# A helical minibinder against a phasin domain-containing protein

A tyrosine lies near the middle of the binding site on this phasin domain-containing protein from Microvirga, its ring set in a helical surface of aliphatic and polar side chains.

Target sequence: MIQSFTQIQKFGQDNLDAAMKALGAFSSNSQAIAAETADFARKALENTSSTVEKLLGAHTLDKAVEIQTAYVKGAYDSLVSQSAKMGSLYSALATETMKPYEGLLSKTAA

Starting binder sequence: SSASEVAKRLFLELFRDFRAFVRSKFPDDEELIEGFDRVIEAVESGDPSAFEEWERLARKILRRVRS

A model of the two together, with the target as the first chain:
């Protein structure tokens, strides 16, 4: 026979609380990943559109090469920055989703 | 990510238009076109040398314009 109904209720409440916190963290981090993805795509479109406008105004091939060089460098820098941000966000998603369970797992590990 | 693929596609579309423009100015210069193709391949494969390939190509274009 289960020794205490209170002990079962507390164990259930702790697991429900951890599940609710994990769900909240997953939802929040998933939204951050989506927002960053959309922001990167918007910036890429803006940079491309700005470059097209500059190229249409270029009267020499020298100027066109200069404009294109700035665009290639900017696109490369943006890609590197996006990769670092996405790495951080996916790492945070994994860590924060598991955080509520770490206390429960430690208590039961003995 | 899908955003990185969108950005790559936008870059390559603009870059191919620029290649066509240079080809119209120097229609018989296959070395320039090969330089463009090397940059495109590096971008498509995610090769970090893509910017170096562009700089090498840009110097060749400028030498041709100024010579």
């Amino acid at each position: 026979m289960i020794q205490s109904f209170t002990q079962i209720q507390k164990f259930g409440q702790d697991n429900l609380d951890a599940a609710m916190k994990a769900l909240g963290a997953f939802s929040s981090n998933s939204q951050a990943i989506a927002a960053e993805t959309a922001d990167f795509a918007r910036k890429a479109l803006e940079n491309t559109s700005s470059t097209v406008e500059k190229l249409l105004g270029a009267h020499t091939l020298d100027k066109a090469v200069e404009i294109q060089t700035a665009y290639v460098k900017g696109a490369y820098d943006s890609l590197v920055s996006q990769s670092a941000k996405m790495g951080s966000l996916y790492s945070a998603l994994a860590t924060e989703t598991m955080k509520p369970y770490e206390g429960l797992l430690s208590k039961t590990a003995a | 990510s899908s955003a990185s693929e969108v950005a790559k596609r936008l870059f390559l579309e603009l870059f191919r238009d620029f290649r066509a423009f240079v080809r119209s100015k120097f229609p018989d210069d296959e070395e320039l076109i090969e330089g463009f193709d090397r940059v495109i391949e590096a971008v498509e494969s995610g090769d970090p040398s893509a910017f170096e390939e562009w700089e090498r190509l840009a110097r060749k274009i400028l030498r041709r314009v100024r010579s």

All structures and binding effects described here come from computation and would have to be verified by experiment.

The binder has 67 residues and three helices. In helix 1, its Phe11 and Leu14 meet that tyrosine, target Tyr71, flanked by binder Leu10 and Phe18. Helix 3 runs along the target from Leu61 to Lys73. Each candidate is made from the best design so far, called the parent, and compared with it. Mutations always refer to the binder.

## Leu10Arg/Phe18Tyr/Leu62Val/Arg66Ser

Leu10Arg/Phe18Tyr/Leu62Val/Arg66Ser scores far below the parent. In the parent, Leu10 rests against target Ala44, Leu45 and Thr48, Phe18 and Leu62 both meet target Val65, and Arg66 grazes target Asp62. The candidate has no reliable bound model. Putting a charge and a hydroxyl into largely nonpolar contacts may be costly, but the mutations cannot be judged separately.

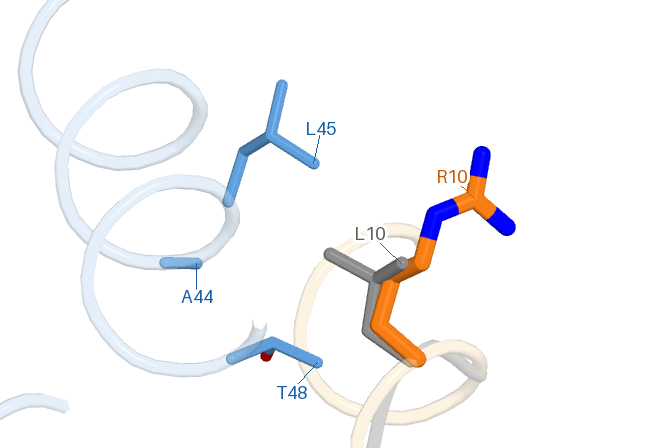
Leu10Arg, overlaid on the parent's pose near target Ala44, Leu45 and Thr48, with the old side chain gray, the new one orange and target residues blue. These views use one predicted model apiece and draw its polar contacts as dashes; the discussion ignores those that don't recur across predictions.

## Pro48Asp

Pro48Asp scores level with the parent and is not kept. The loop proline only brushes target Tyr76, and aspartate makes no lasting contact, so this side chain appears to contribute little.

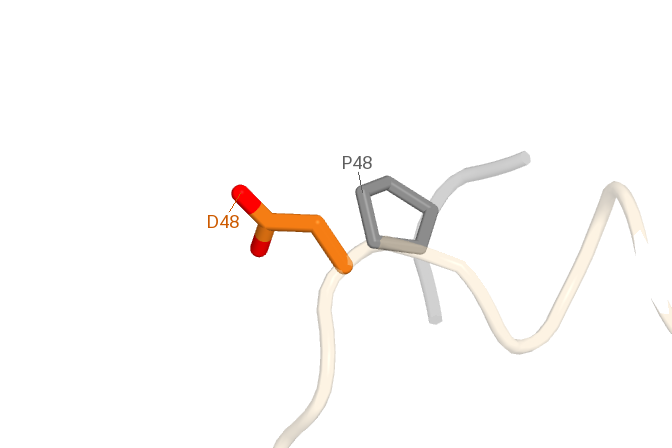
Pro48Asp, with no target residue near enough to be drawn.

## Trp54Gln

Trp54Gln is far inferior by the score. From helix 3, the tryptophan covers target Gln68, Thr69 and Val72 and hydrogen-bonds to Thr69. With glutamine, the binder cannot be placed with confidence. Glutamine can also donate a hydrogen bond, so the likely loss is the indole's broad, rigid surface.

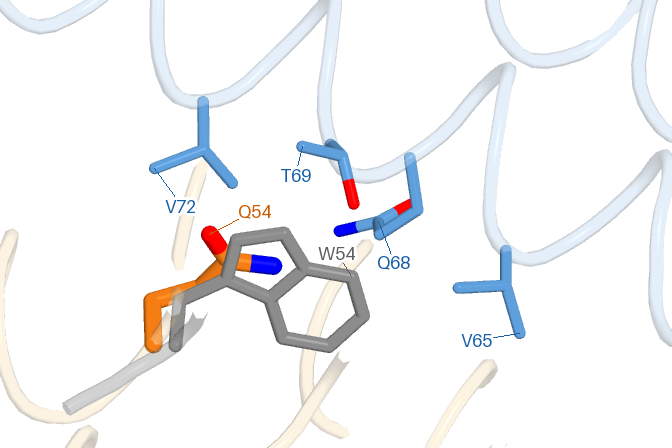
Trp54Gln beside target Val65, Gln68, Thr69 and Val72.

## Ala58His

With Ala58His, the candidate scores below the parent. The alanine, one turn beyond binder Trp54, lies just within reach of target Val65 and Thr69. An imidazole may be too large or too polar for that gap, although the modelled complex is too uncertain to tell.

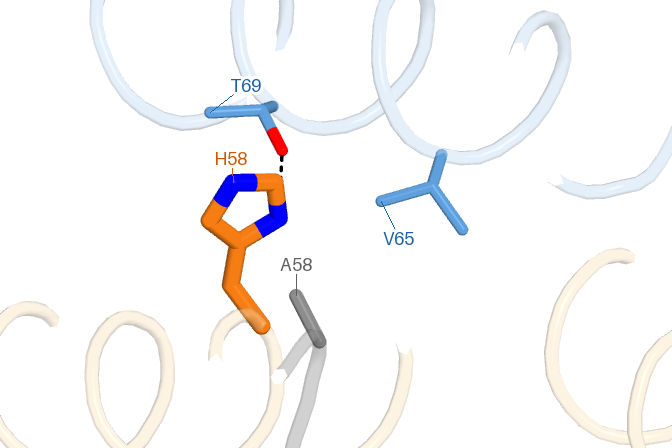
Ala58His opposite target Val65 and Thr69.

## Phe15Gln

Phe15Gln leaves the score about unchanged, and the parent stays. This helix 1 position trades a glancing contact with target Gln68 for a hydrogen bond to it. Such a bond may do little more than replace those both amides would make with water.

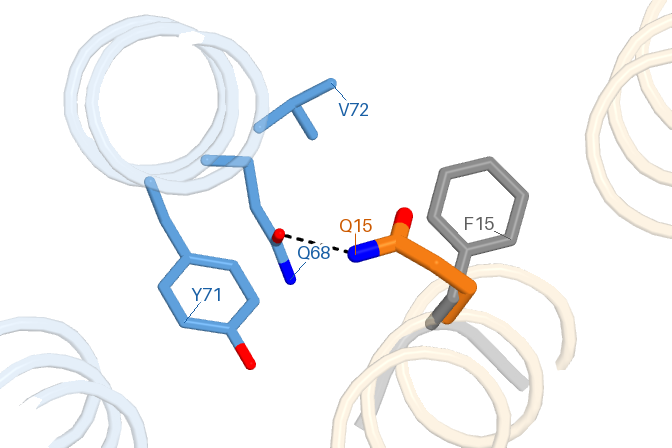
Phe15Gln near target Gln68, Tyr71 and Val72.

## Val65Ala

Val65Ala scores above the parent and is carried forward. Near the end of helix 3, both valine and alanine lie against target Leu61, while binder Phe18 loses its contact with that leucine. These contacts do not explain the gain. Alanine's greater preference for helices is one possible contribution.

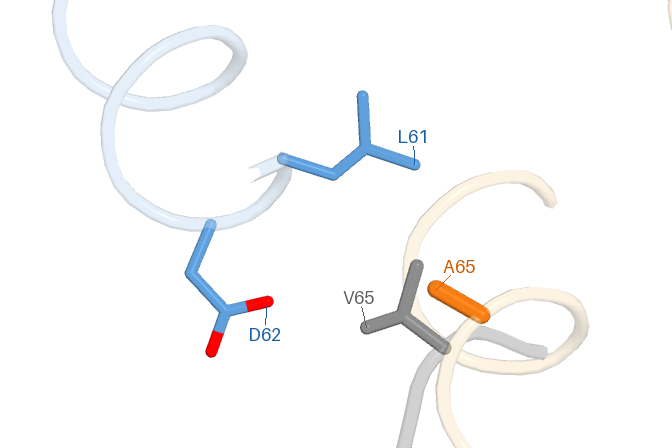
Val65Ala beside target Leu61 and Asp62.

## Phe11Asn

By the score, Phe11Asn is far inferior to the parent. Phenylalanine presses against target Tyr71 and Val72, whereas asparagine scarcely reaches Tyr71. Binder Phe15 picks up contact with Val72, evidently without compensating. A short polar amide probably leaves this nonpolar patch poorly covered.

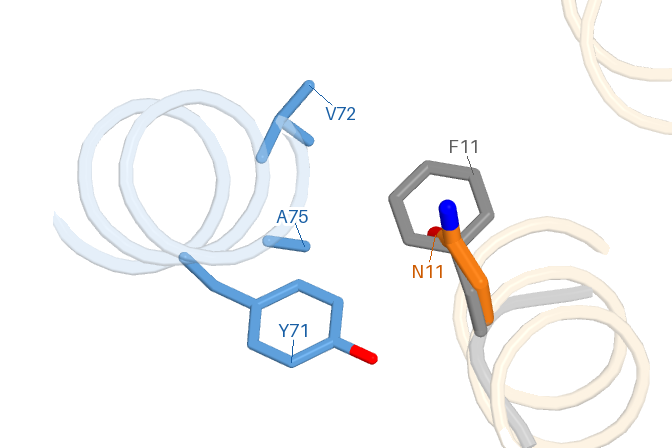
Phe11Asn facing target Tyr71, Val72 and Ala75.

## Ser4Glu/Phe11Ala/Leu14Thr/Trp54Phe

The combination Ser4Glu/Phe11Ala/Leu14Thr/Trp54Phe scores far below the parent, and no dependable bound arrangement emerges. Ser4 has only marginal contacts to lose. The other mutations shrink the side chains around target Tyr71 and remove the indole that bonds to target Thr69. Lost central surface is a plausible cause, though no single mutation can be blamed.

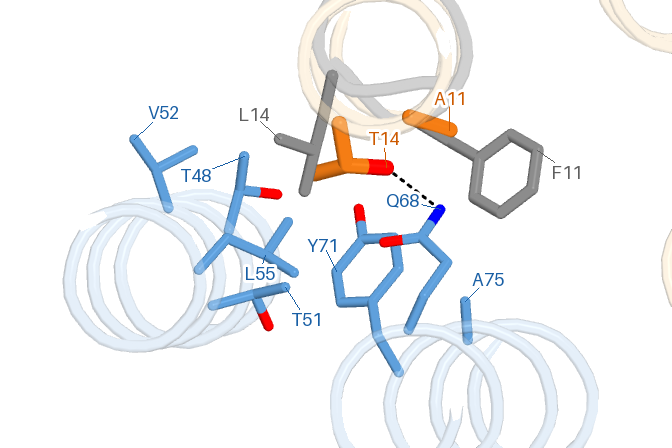
Leu14Thr and Phe11Ala among target Thr48, Thr51, Val52, Leu55, Gln68, Tyr71 and Ala75.

## Ser4Glu

Ser4Glu alone is superior by the score and joins the parent. Near the start of helix 1, serine only skims target Phe40 and Leu79, while glutamate lies against Leu79. Its methylene groups may supply contact that serine is too short to make. The preceding combination thus concealed a favorable mutation.

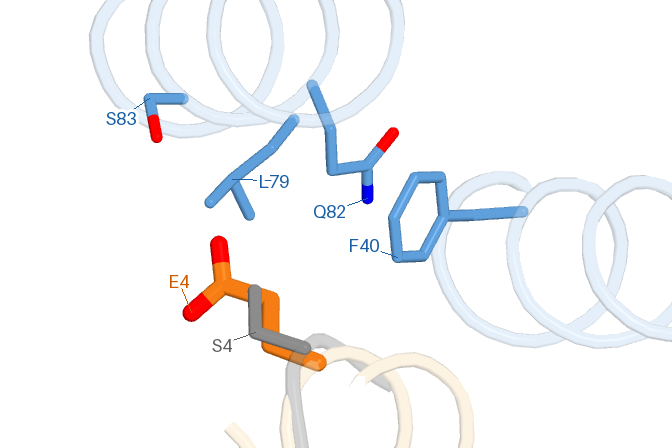
Ser4Glu near target Phe40, Leu79, Gln82 and Ser83.

## Phe11Leu

Phe11Leu scores on a par with the parent and is not adopted. Leucine keeps the contacts with target Tyr71 and Val72 and adds Tyr76. Binder Glu4 gains a hydrogen bond to the backbone of target Ser83, and the backbone of binder Asp47 gains one to Tyr76. Meanwhile, binder Leu14 and Phe18 release target Val52 and Gln68, respectively. Gains and losses may cancel, and position 11 appears not to require an aromatic ring.

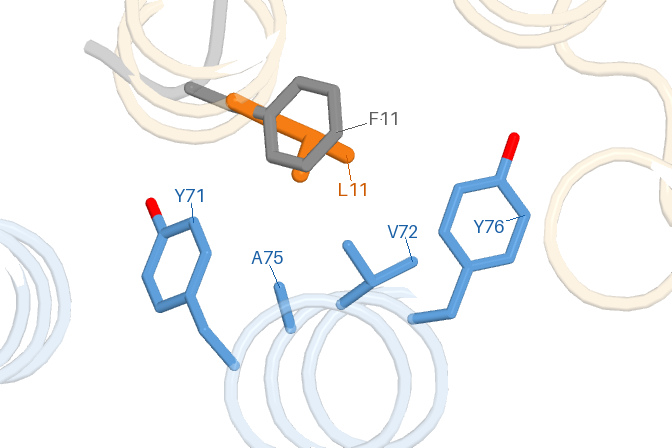
Phe11Leu with target Tyr71, Val72, Ala75 and Tyr76.

## Leu14Ser

Leu14Ser scores below the parent. Leucine spans target Thr48, Thr51, Val52, Leu55 and Tyr71, but serine makes only faint contact with Thr48, Val52 and Tyr71. In this parent, nothing seems to repay the lost hydrophobic surface.

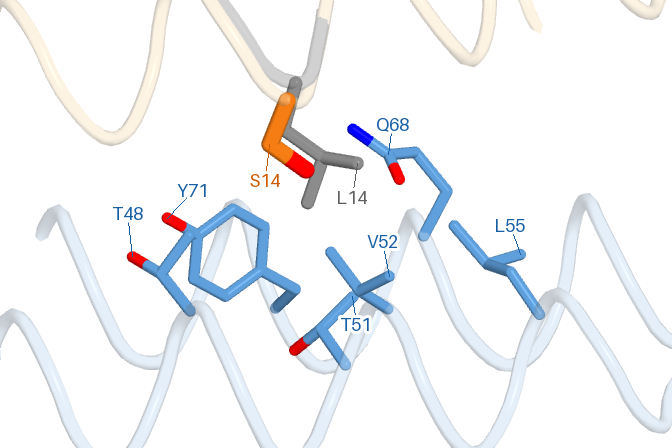
Leu14Ser amid target Thr48, Thr51, Val52, Leu55, Gln68 and Tyr71.

## Phe11Trp

The Phe11Trp candidate is far inferior by the score. The indole hydrogen-bonds to target Tyr71 and extends to Ala75 and Leu79, but cedes target Val72 to binder Phe15. Binder Leu14 also loses target Val52 and Leu55. The larger ring may disturb the surrounding fit by more than its new contacts are worth.

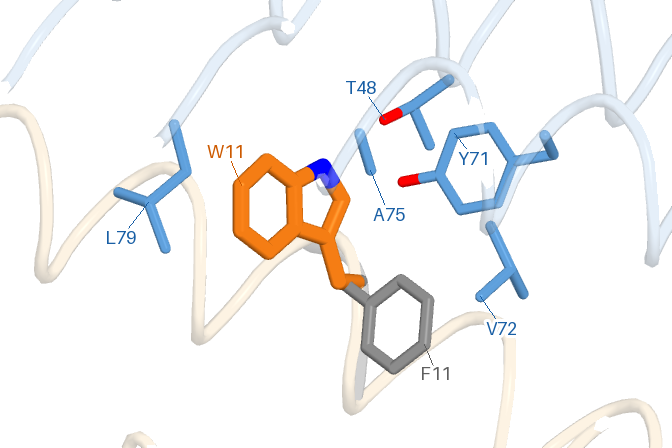
Phe11Trp among target Thr48, Tyr71, Val72, Ala75 and Leu79.

## Ala3Ser/Phe15Leu/Ala58Leu/Ala65Leu

Together, Ala3Ser/Phe15Leu/Ala58Leu/Ala65Leu score far below the parent. Beforehand, Ala3 meets target Thr37 and Ala65 meets target Leu61, while Phe15 and Ala58 touch the target lightly. Afterwards, the binder's placement is uncertain. Crowding at position 58 would agree with the Ala58His result, but this candidate does not isolate it.

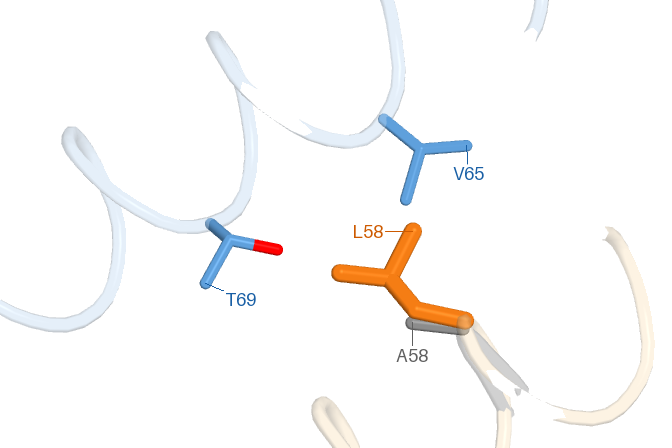
Ala58Leu, overlaid on the parent's pose beside target Val65 and Thr69.

## Phe11Leu/Leu14Ser/Phe15Leu/Lys25Arg

Phe11Leu/Leu14Ser/Phe15Leu/Lys25Arg scores above the parent, and all four mutations are kept. Leu11 adds target Ala75 and Tyr76 to the Tyr71 and Val72 contacts. Ser14 gives up leucine's wide reach but sits against Tyr71 and hydrogen-bonds to target Gln68. Leu15 remains peripheral, and Arg25 grazes target Leu61 where lysine had no stable contact. Binder Ala7 and Lys8 take over target Leu79 from Glu4, which bonds to the backbone of target Ser83.

Alone, Phe11Leu is neutral and Leu14Ser unfavorable, so context matters. Smaller side chains at positions 11 and 15 may let helix 1 settle where serine finds a polar partner, but the credit belongs to the set.

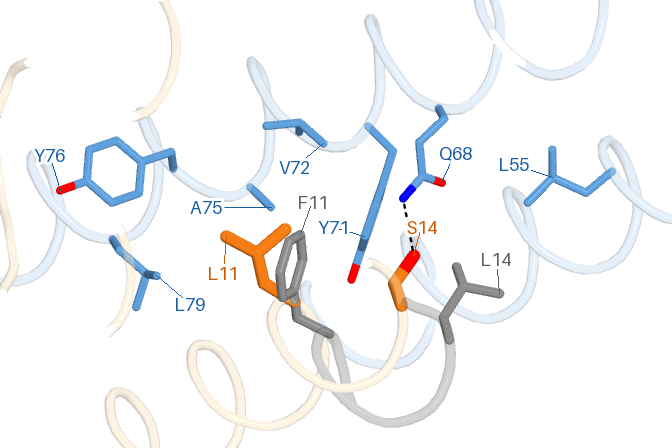
Leu14Ser and Phe11Leu with target Leu55, Gln68, Tyr71, Val72, Ala75, Tyr76 and Leu79.

## Glu4Asp/Leu10Pro/Phe18Glu/Trp54Phe

By the score, Glu4Asp/Leu10Pro/Phe18Glu/Trp54Phe is far inferior, and the binder shifts on the target. Asp4 loses the hydrogen bonds to target Ser83, Pro10 leaves target Ala44 and Leu45, and Glu18 keeps target Gln68 but loses Ala64 and Val65. Phe54 still meets target Thr69 and Val72, without the hydrogen bond. Proline may also distort helix 1, and the penalty is probably shared.

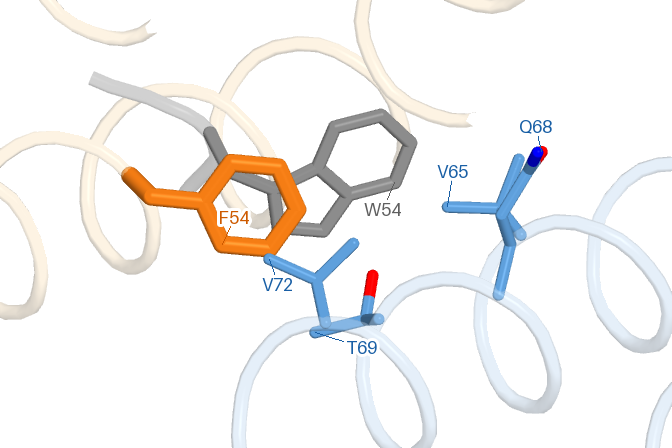
Trp54Phe beside target Val65, Gln68, Thr69 and Val72.

## Glu4Tyr/Ser14Tyr/Phe18Leu/Phe51His

Glu4Tyr/Ser14Tyr/Phe18Leu/Phe51His scores far below the parent and yields no trustworthy complex. Bulky rings replace the side chains bonded to target Ser83 and Gln68. The phenylalanines covering target Ala64 and Val65 (Phe18) and Thr69, Val72 and Lys73 (Phe51) are also gone. Both crowding and lost nonpolar contact could contribute.

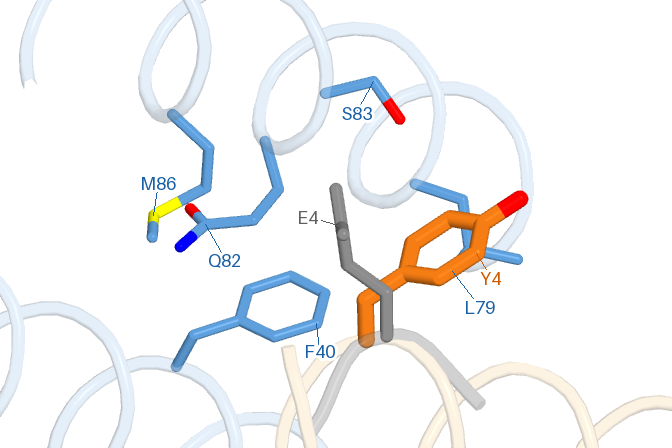
Glu4Tyr, overlaid on the parent's pose near target Phe40, Leu79, Gln82, Ser83 and Met86.

## Ala65Val

The reversion Ala65Val scores about the same as the parent, so alanine stays. Valine restores firmer contact with target Leu61, which alanine now only brushes. Alanine's earlier advantage therefore seems to depend on the surrounding sequence.

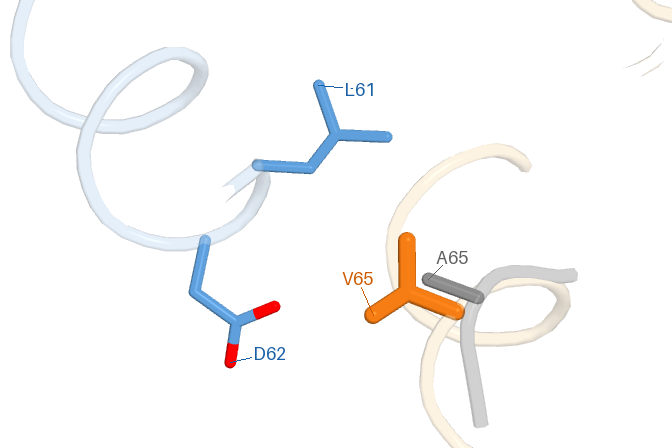
Ala65Val beside target Leu61 and Asp62.

## Leu62Phe

Leu62Phe is comparable to the parent by the score and is not retained. Either side chain reaches from helix 3 to target Asp62 and Val65, suggesting that the ring fits but finds nothing more to engage.

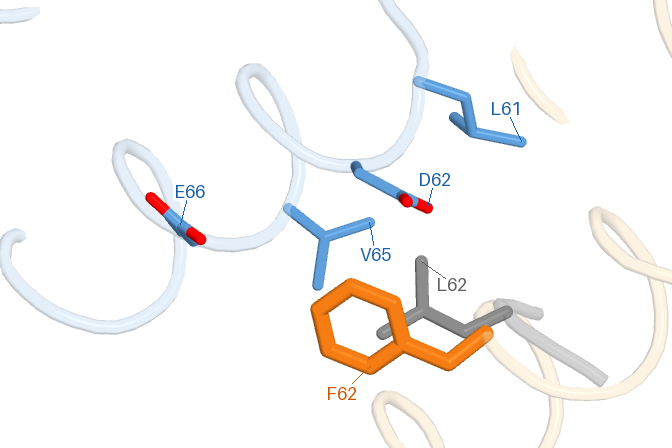
Leu62Phe near target Leu61, Asp62, Val65 and Glu66.

## Ser4Glu/Phe11Leu/Leu14Ser/Phe15Leu/Lys25Arg/Val65Ala

The best design of the series carries these six mutations. It scores far above the starting binder, and its interface is predicted with confidence.

Final binder sequence: SSAEEVAKRLLLESLRDFRAFVRSRFPDDEELIEGFDRVIEAVESGDPSAFEEWERLARKILRRARS

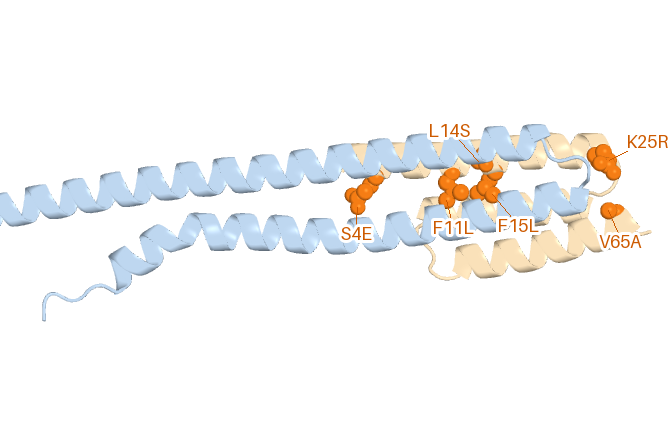
The whole final complex, with the target pale blue, the binder pale orange and side chains that differ from the start as orange spheres.

## What the target asks of a binder

The predictions favor well-fitted hydrophobic cover around target Tyr71 and Val72. The clearest preferences are for tryptophan at binder position 54, bonded to target Thr69, and leucine or phenylalanine at 11. Binder Leu10, Phe18 and Phe51 extend this surface, although their replacements appear only in combinations. At the margins, binder Phe21, Phe26 and Ile61 gather around target Leu61, and the backbone of binder Gly46 and Asp47 bonds to target Tyr76.

Glutamate is favored over serine at binder position 4. Position 14 prefers leucine to serine in isolation, with serine favored only as part of the set that includes Leu11, Leu15 and Arg25. Positions 15, 48 and 62 tolerate the single mutations tried, and 65 accepts alanine or valine. The predictions disfavor a polar amide at 11 or 54, tryptophan at 11, and histidine, and perhaps other bulky residues, in place of the small alanine at 58.